# Fitting a minibinder to a DUF7344 protein

How does a small helical protein cover a surface where oily side chains lie beside charged ones? Burying the former is generally favorable, while burying the latter costs them their surrounding water. A largely helical site on a DUF7344 domain-containing protein from Halobacteriales poses this problem for a 63-residue minibinder.

Target sequence: MSDDEFNQGRQQETPVVSDGGTSLPTRIFGALAHQRRRCVLYYLRDHEQASIDDLASHLTVFEQDIPRNEMTPEAIKQVKTTLVQIHLPKLDDYGLIDYDRRSETVCCTYAPDLLDDALDIAATIDNYP

Starting binder: DEALERIRKFEESLERLEELMERYRAEYGISREEADRNFADVKKEFFGTRSYIKLIKEARRAR

Here is the predicted structure of the unmutated complex.
């Protein structure tokens, strides 16, 4: 079934993204439902492209609120594992990032107003700098 | 009280996020029920954060 007809009220307005027909607001709010996914999106607003290692380091610093020079490789690896296995694939499936597994890089080339507005509010709640 | 004021601002920001979802719900043809589910998931996430739990504990001690 084109399942999006139920979600979009007989949708004739906006074509949904190809991967599952989920509407843009549902995908954006689904992304916001985990702090690590939010922080990936915050980082990419300021750094159009990032390596997975850069993301893992940044998220670890933010989550643990410790100086970067006190980070252990083990802490960063734990965050990196969840990014690779869970969060980056989910953000990619939502069409909110481009995750290149070969180069181990991520970029954001899609920034609709709804995403920017939602991230501004969410960053305030997260106390993200 | 400082802890209570920070809780109020946290909740105001969540209200702003809910209003944003409502504004876009009609534009994208999302049912009220789906929008409520989407926002409930986000709300549950934020209420489970360490920063929010810390604020609640601080407010309890201030009473």
């Amino acid at each position: 079934m084109s399942d999006d007809e139920f979600n979009q009220g007989r949708q004739q307005e906006t074509p949904v993204v190809s991967d599952g027909g989920t509407s843009l607001p549902t995908r954006i709010f689904g992304a916001l439902a985990h702090q690590r996914r939010r922080c990936v999106l915050y980082y990419l607003r300021d750094h159009e492209q990032a390596s997975i290692d850069d993301l893992a380091s940044h998220l670890t610093v933010f989550e643990q609120d410790i100086p970067r020079n006190e980070m252990t490789p083990e802490a960063i690896k734990q965050v990196k594992t969840t990014l690779v296995q869970i969060h980056l694939p989910k953000l990619d499936d939502y069409g909110l990032i481009d995750y290149d597994r070969r180069s181990e890089t991520v970029c954001c080339t899609y920034a609709p107003d709804l995403l920017d507005d939602a991230l501004d509010i969410a960053a305030t709640i997260d106390n993200y700098p | 009280d400082e802890a209570l004021e920070r809780i109020r601002k946290f909740e105001e920001s969540l209200e702003r996020l809910e209003e944003l979802m409502e504004r876009y719900r009609a534009e994208y043809g999302i049912s009220r029920e789906e929008a409520d589910r989407n926002f409930a998931d986000v709300k549950k996430e934020f209420f489970g954060t360490r920063s929010y739990i810390k604020l609640i504990k601080e407010a309890r001690r201030a009473r």

All structures and binding outcomes here come from computation, not measurement.

At the start, binder helix 1 lies along the target's P25, F29, L114, A118, I121 and I125, while helix 2 reaches target residues from T26 to R38. Each mutant is built on the running best and compared with it. Residues belong to the binder unless assigned to the target.

## Helix 1 and the adjoining loop

Is M21Y+I30V predicted to bind better than the starting design, worse, or the same? Better. In helix 1, Y21 keeps methionine's contacts with the target's P25 and F29. In the loop, the shorter V30 gives up packing against the target's S23 and P25, and elsewhere N38 loses its hydrogen bond to the target's T26. An aromatic ring may suit proline and phenylalanine, but the contacts do not explain the gain, and neither mutation is tested alone. This mutant becomes the running best.

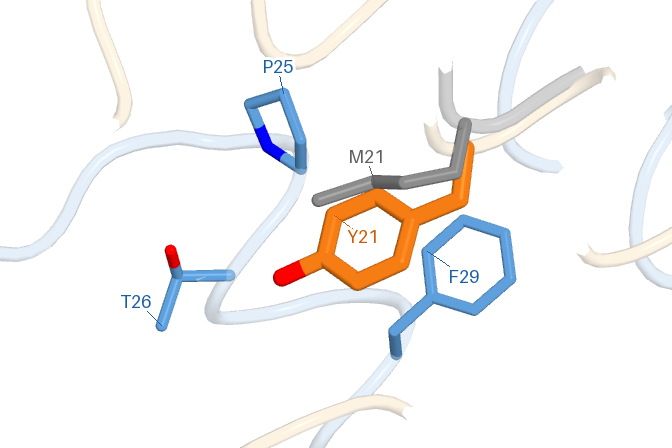
M21Y beside the target's P25, T26 and F29, with the old side chain gray, the new one orange and target residues blue. In every panel, a dashed line is a polar contact in that particular model; the discussion ignores those that don't recur across predictions.

## Helix 2 and its surroundings

Consider E45L. Does it raise, lower, or preserve predicted binding? It lowers it sharply. E45 in helix 2 forms a salt bridge with the target's R38, hydrogen-bonds to the backbone of the target's Q35, and rests against its A33 and H34. Leucine can make neither polar interaction and keeps only the target's A33, which probably explains the drop. E45 stays.

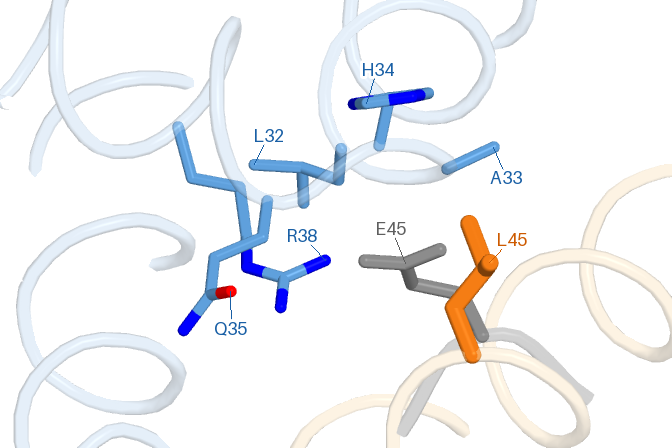
E45L among the target's A33, H34, Q35 and R38.

Would you expect Y21L+R25L+D41W+E45Y to loosen the binder's hold? Yes, the modelled hold loosens greatly. L25 gains packing on the target's P25 as L21 loses it, and W41 covers the target's G30 and A33. Y45, like leucine, forfeits the salt bridge and backbone hydrogen bond. That shared loss is the likeliest cause, though the other mutations may contribute. None is kept.

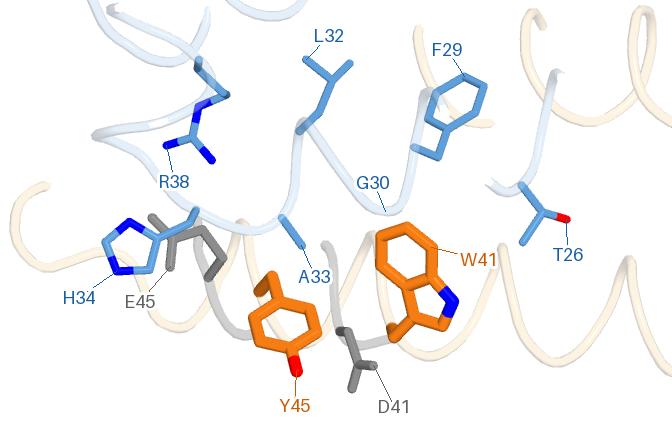
E45Y and D41W near the target's G30, A33, H34 and R38.

Does the binder bind better with V30Q+N38D+D41N+T49S? No, it is predicted to bind worse. Q30 in the loop adds hydrogen bonds to the target's S23 and T26, and D38 in helix 2 also bonds to that threonine. N41 remains marginal, and S49 loses a faint touch on the target's Q35 and R38. The new bonds may not repay the cost of displacing water. The running best stands.

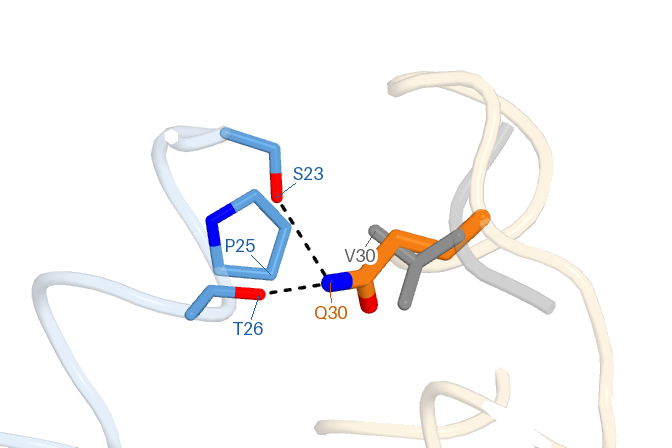
V30Q beside the target's S23, P25 and T26.

## Along helix 1

Does L20Y+Y21Q+R25Q+S51K weaken the interaction? Yes, the computed interaction is far weaker. Y20 reaches further, adding the target's F29 and I121 and a hydrogen bond to its L114 backbone, while K51 meets the target's F62. However, Q21 and Q25 leave the target's P25, L17 loses the target's A118, and F39 loses the target's F29. The bulky tyrosine may disturb neighboring packing, but its effect is not isolated. The mutant is dropped.

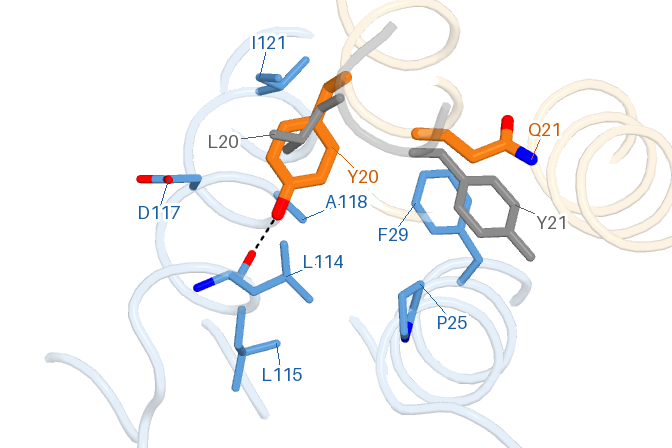
L20Y and Y21Q with the target's P25, F29, L114, D117, A118 and I121.

Does binding get worse or better with R25Q alone? Worse, according to the prediction. Both side chains only graze the target's P25, so the contacts offer no explanation. R25 is retained.

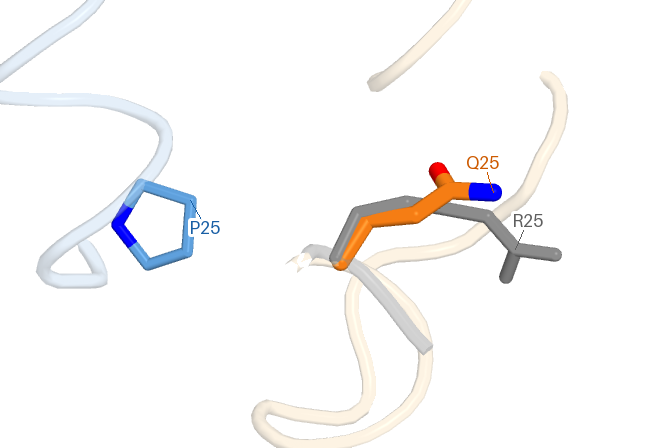
R25Q near the target's P25, with the old binder superimposed on the new pose.

Is L20K better, worse, or the same as the running best for predicted binding? Worse. L20 sits against the target's L114, D117 and A118. Lysine gains a salt bridge to that aspartate and contact with the target's I121, but abandons the leucine and alanine. Compact nonpolar packing seems to be worth more here than a charge pair, and L20 stays.

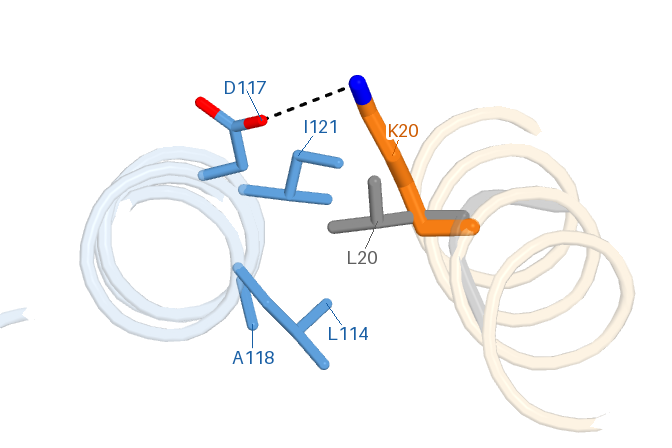
L20K among the target's L114, D117, A118 and I121.

Consider S13N+Y21H+E22I+E58L. Does it raise, lower, or preserve modelled binding? It roughly preserves it. N13 lies against the target's I125 as serine does, and H21 keeps the target's F29 while releasing its P25. Positions 22 and 58 have no lasting target contact before or after. The interface changes little, and the mutations are not carried forward.

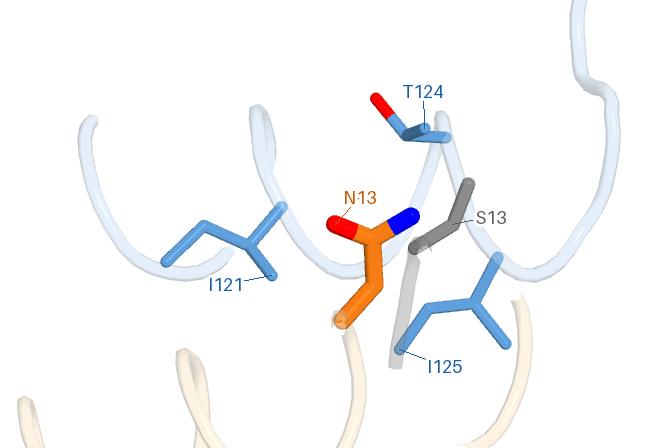
S13N near the target's I121, T124 and I125.

## Helix 2 opposite the target's F29 and R38

Would you expect E45D to loosen the binder's hold? No, it is predicted to tighten it. Aspartate, shorter by one carbon, keeps the salt bridge to the target's R38, the hydrogen bond to its Q35 backbone, and the packing on its A33 and H34. It no longer packs against the arginine, while neighboring F46 gains the target's D126. The shorter acid may let the helix settle more comfortably with its polar interactions intact. E45D joins the running best.

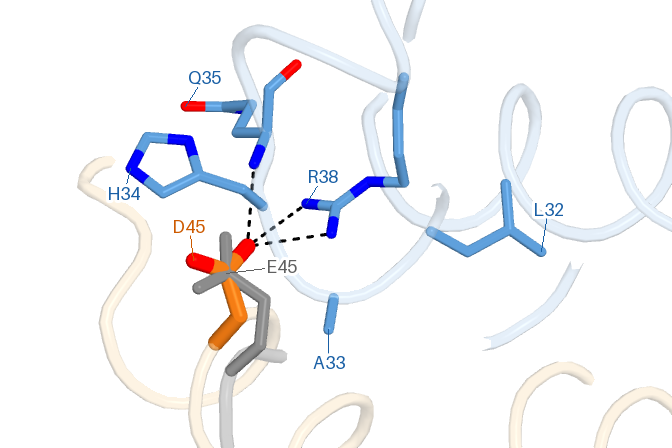
E45D among the target's A33, H34, Q35 and R38.

Does the binder bind better with R25Q+F39Y? No, the prediction is far worse. F39 in helix 2 packs against the target's F29, whereas Y39 only brushes it, and Q25 has no stable contact. N38 regains its hydrogen bond to the target's T26 without rescuing the mutant. R25Q is already unfavorable alone, and the larger drop here suggests that tyrosine's hydroxyl also fits poorly. Neither is kept.

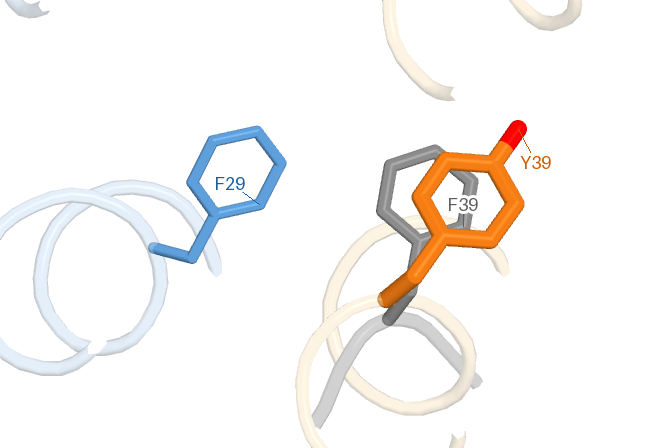
F39Y beside the target's F29.

Does R6T+R25F+F39V+D41Y weaken the interaction? Yes, the modelled interaction weakens. The small V39 scarcely reaches the target's F29, and T6 loses a slight contact with the target's N127. The new rings at 25 and 41 merely skim the target's P25 and A33, like the side chains they replace. Lost packing at 39 and the removal of R25 are both plausible causes. The running best is unchanged.

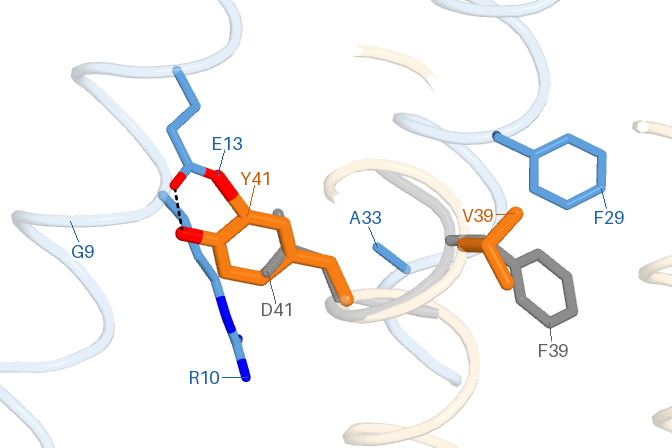
D41Y and F39V with target residues including F29 and A33, the old binder overlaid on the new pose.

## Around the hydrophobic patch

Does binding get worse or better with S13N alone? Most likely neither, as the prediction is about the same. Serine and asparagine both rest on the target's I125, so this helix 1 position appears to accept either small polar side chain. The mutant does not replace the running best.

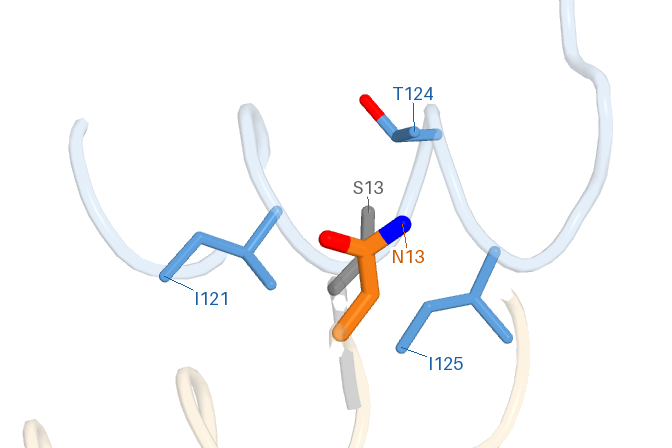
S13N alongside the target's I121, T124 and I125.

Is F39W predicted to be better, worse, or the same for binding? About the same. Tryptophan maintains the packing on the target's F29 that tyrosine and valine largely lose, suggesting room for a larger hydrophobic ring. A salt bridge also appears between K54 and the target's D65, with no evident net benefit. F39 stays.

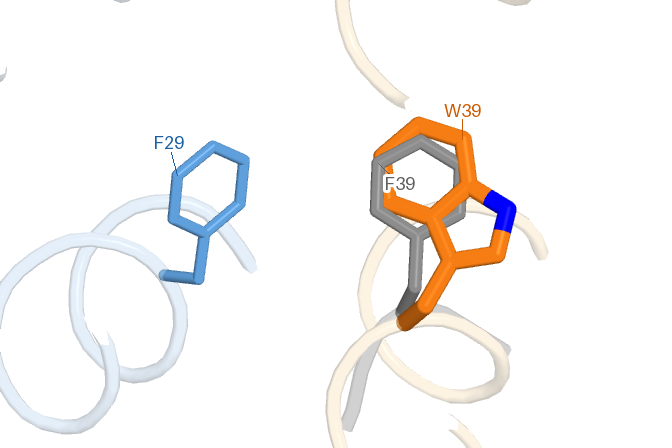
F39W beside the target's F29.

Consider E34R+D41E. Does it raise, lower, or preserve computed binding? It more or less preserves it. Despite the charge reversal, position 34 still only grazes the target's T26, now along with its G21, and position 41 stays at the fringe of the target's A33. K54 again pairs with the target's D65. These helix 2 side chains may be too lightly engaged to matter much, and neither mutation is adopted.

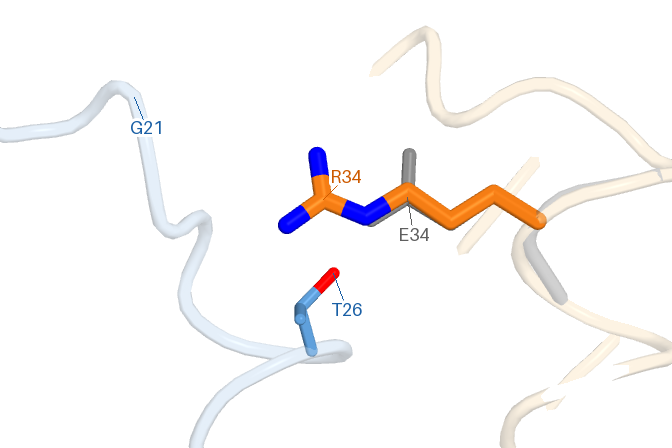
E34R near the target's G21 and T26.

Would you expect E5R+E12A+S13N+S51Y to loosen the binder's hold? No, the predicted hold tightens. In helix 3, Y51 packs against the target's N127, which serine hardly reaches. N13 stays on the target's I125 and is neutral when tested alone. Y51 is thus a plausible contributor, but R5 and A12, despite lacking stable target contacts, could help through overall charge or helix stability. All four enter the running best.

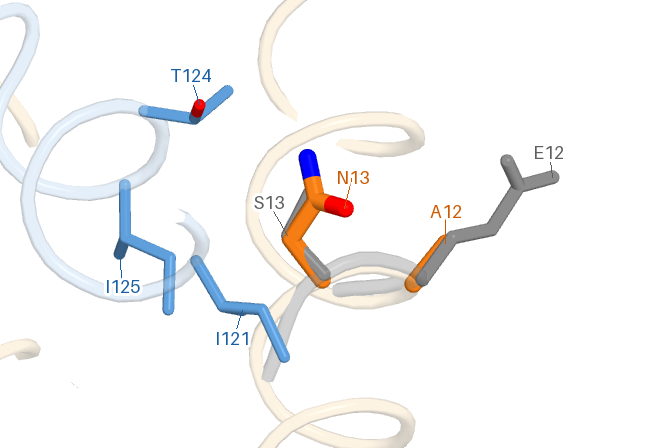
S13N and E12A with the target's I121, T124 and I125.

Does the binder bind better with Y21H? No, predicted binding is about the same. Histidine again holds the target's F29 and lets go of its P25, suggesting that this position's proline contact is dispensable. Y21 remains.

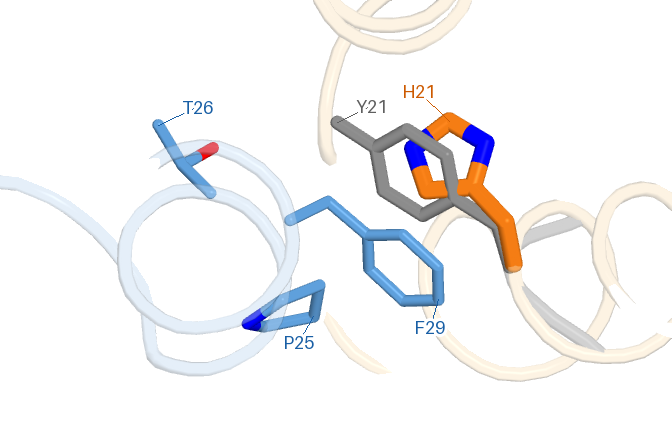
Y21H beside the target's P25, T26 and F29.

Does L20N+Y28T+F46L+R50E weaken the interaction? Yes, it is predicted to weaken it severely. Polar N20 trades the target's L114, D117 and A118 for its I121. The smaller T28 loses the target's L24, and L46 loses the target's A122 and D126. E50 gives up a faint contact with the target's E63 and Q64. Thinner packing across both helices probably accounts for much of the drop, though no single mutation can be blamed. All are discarded.

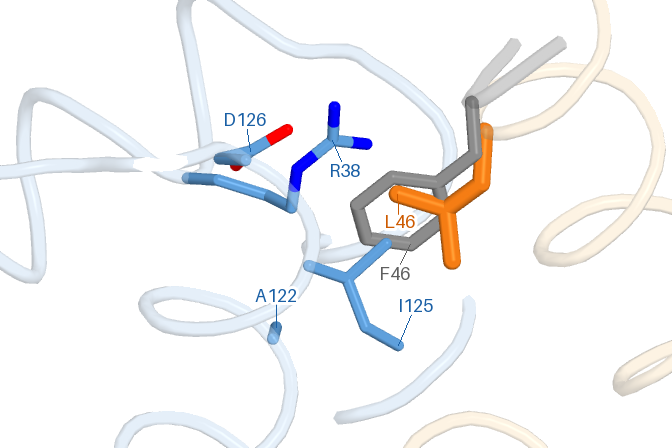
F46L among the target's R38, A122, I125 and D126.

## The whole interface

The best design overall carries E5R+E12A+S13N+M21Y+I30V+E45D+S51Y. It is predicted to bind far better than the start, and its interface is modelled with confidence.

Final binder: DEALRRIRKFEANLERLEELYERYRAEYGVSREEADRNFADVKKDFFGTRYYIKLIKEARRAR

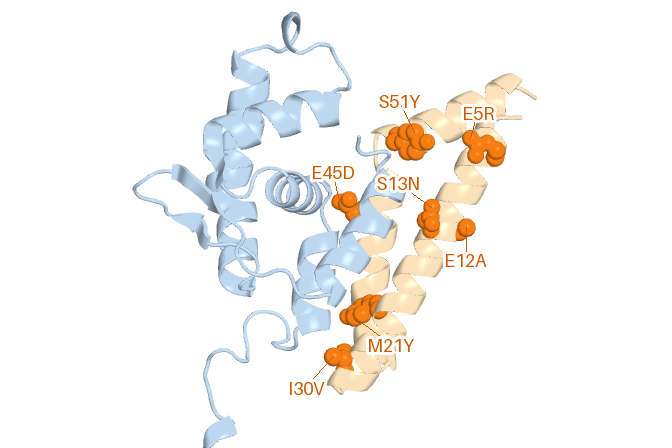
The final complex, with the target pale blue, the binder pale orange and side chains that differ from the start as orange spheres.

The predictions favor a broad hydrophobic face with an acidic anchor beside it. On helix 1, F10, L14 and L17 together cover the target's F29, A118, I121 and I125, while Y24 and Y28 cover its L24, P25 and L114, although none of these binder positions is tested alone. Position 20 does best with leucine, position 21 accepts tyrosine or histidine, and position 13 accepts serine or asparagine. Arginine is preferred at 25 for reasons the contacts do not reveal.

On helix 2, the predictions favor a carboxylate at 45, aspartate over glutamate, to engage the target's R38 and Q35 backbone. Phenylalanine or tryptophan at 39 suits the target's F29, with V42 and F46 continuing the nonpolar face. Tyrosine at 51 in helix 3 may usefully extend it.

The predictions argue against removing the acid at 45, shrinking the packed aromatic side chains, or trading nonpolar contact for a new hydrogen bond or salt bridge.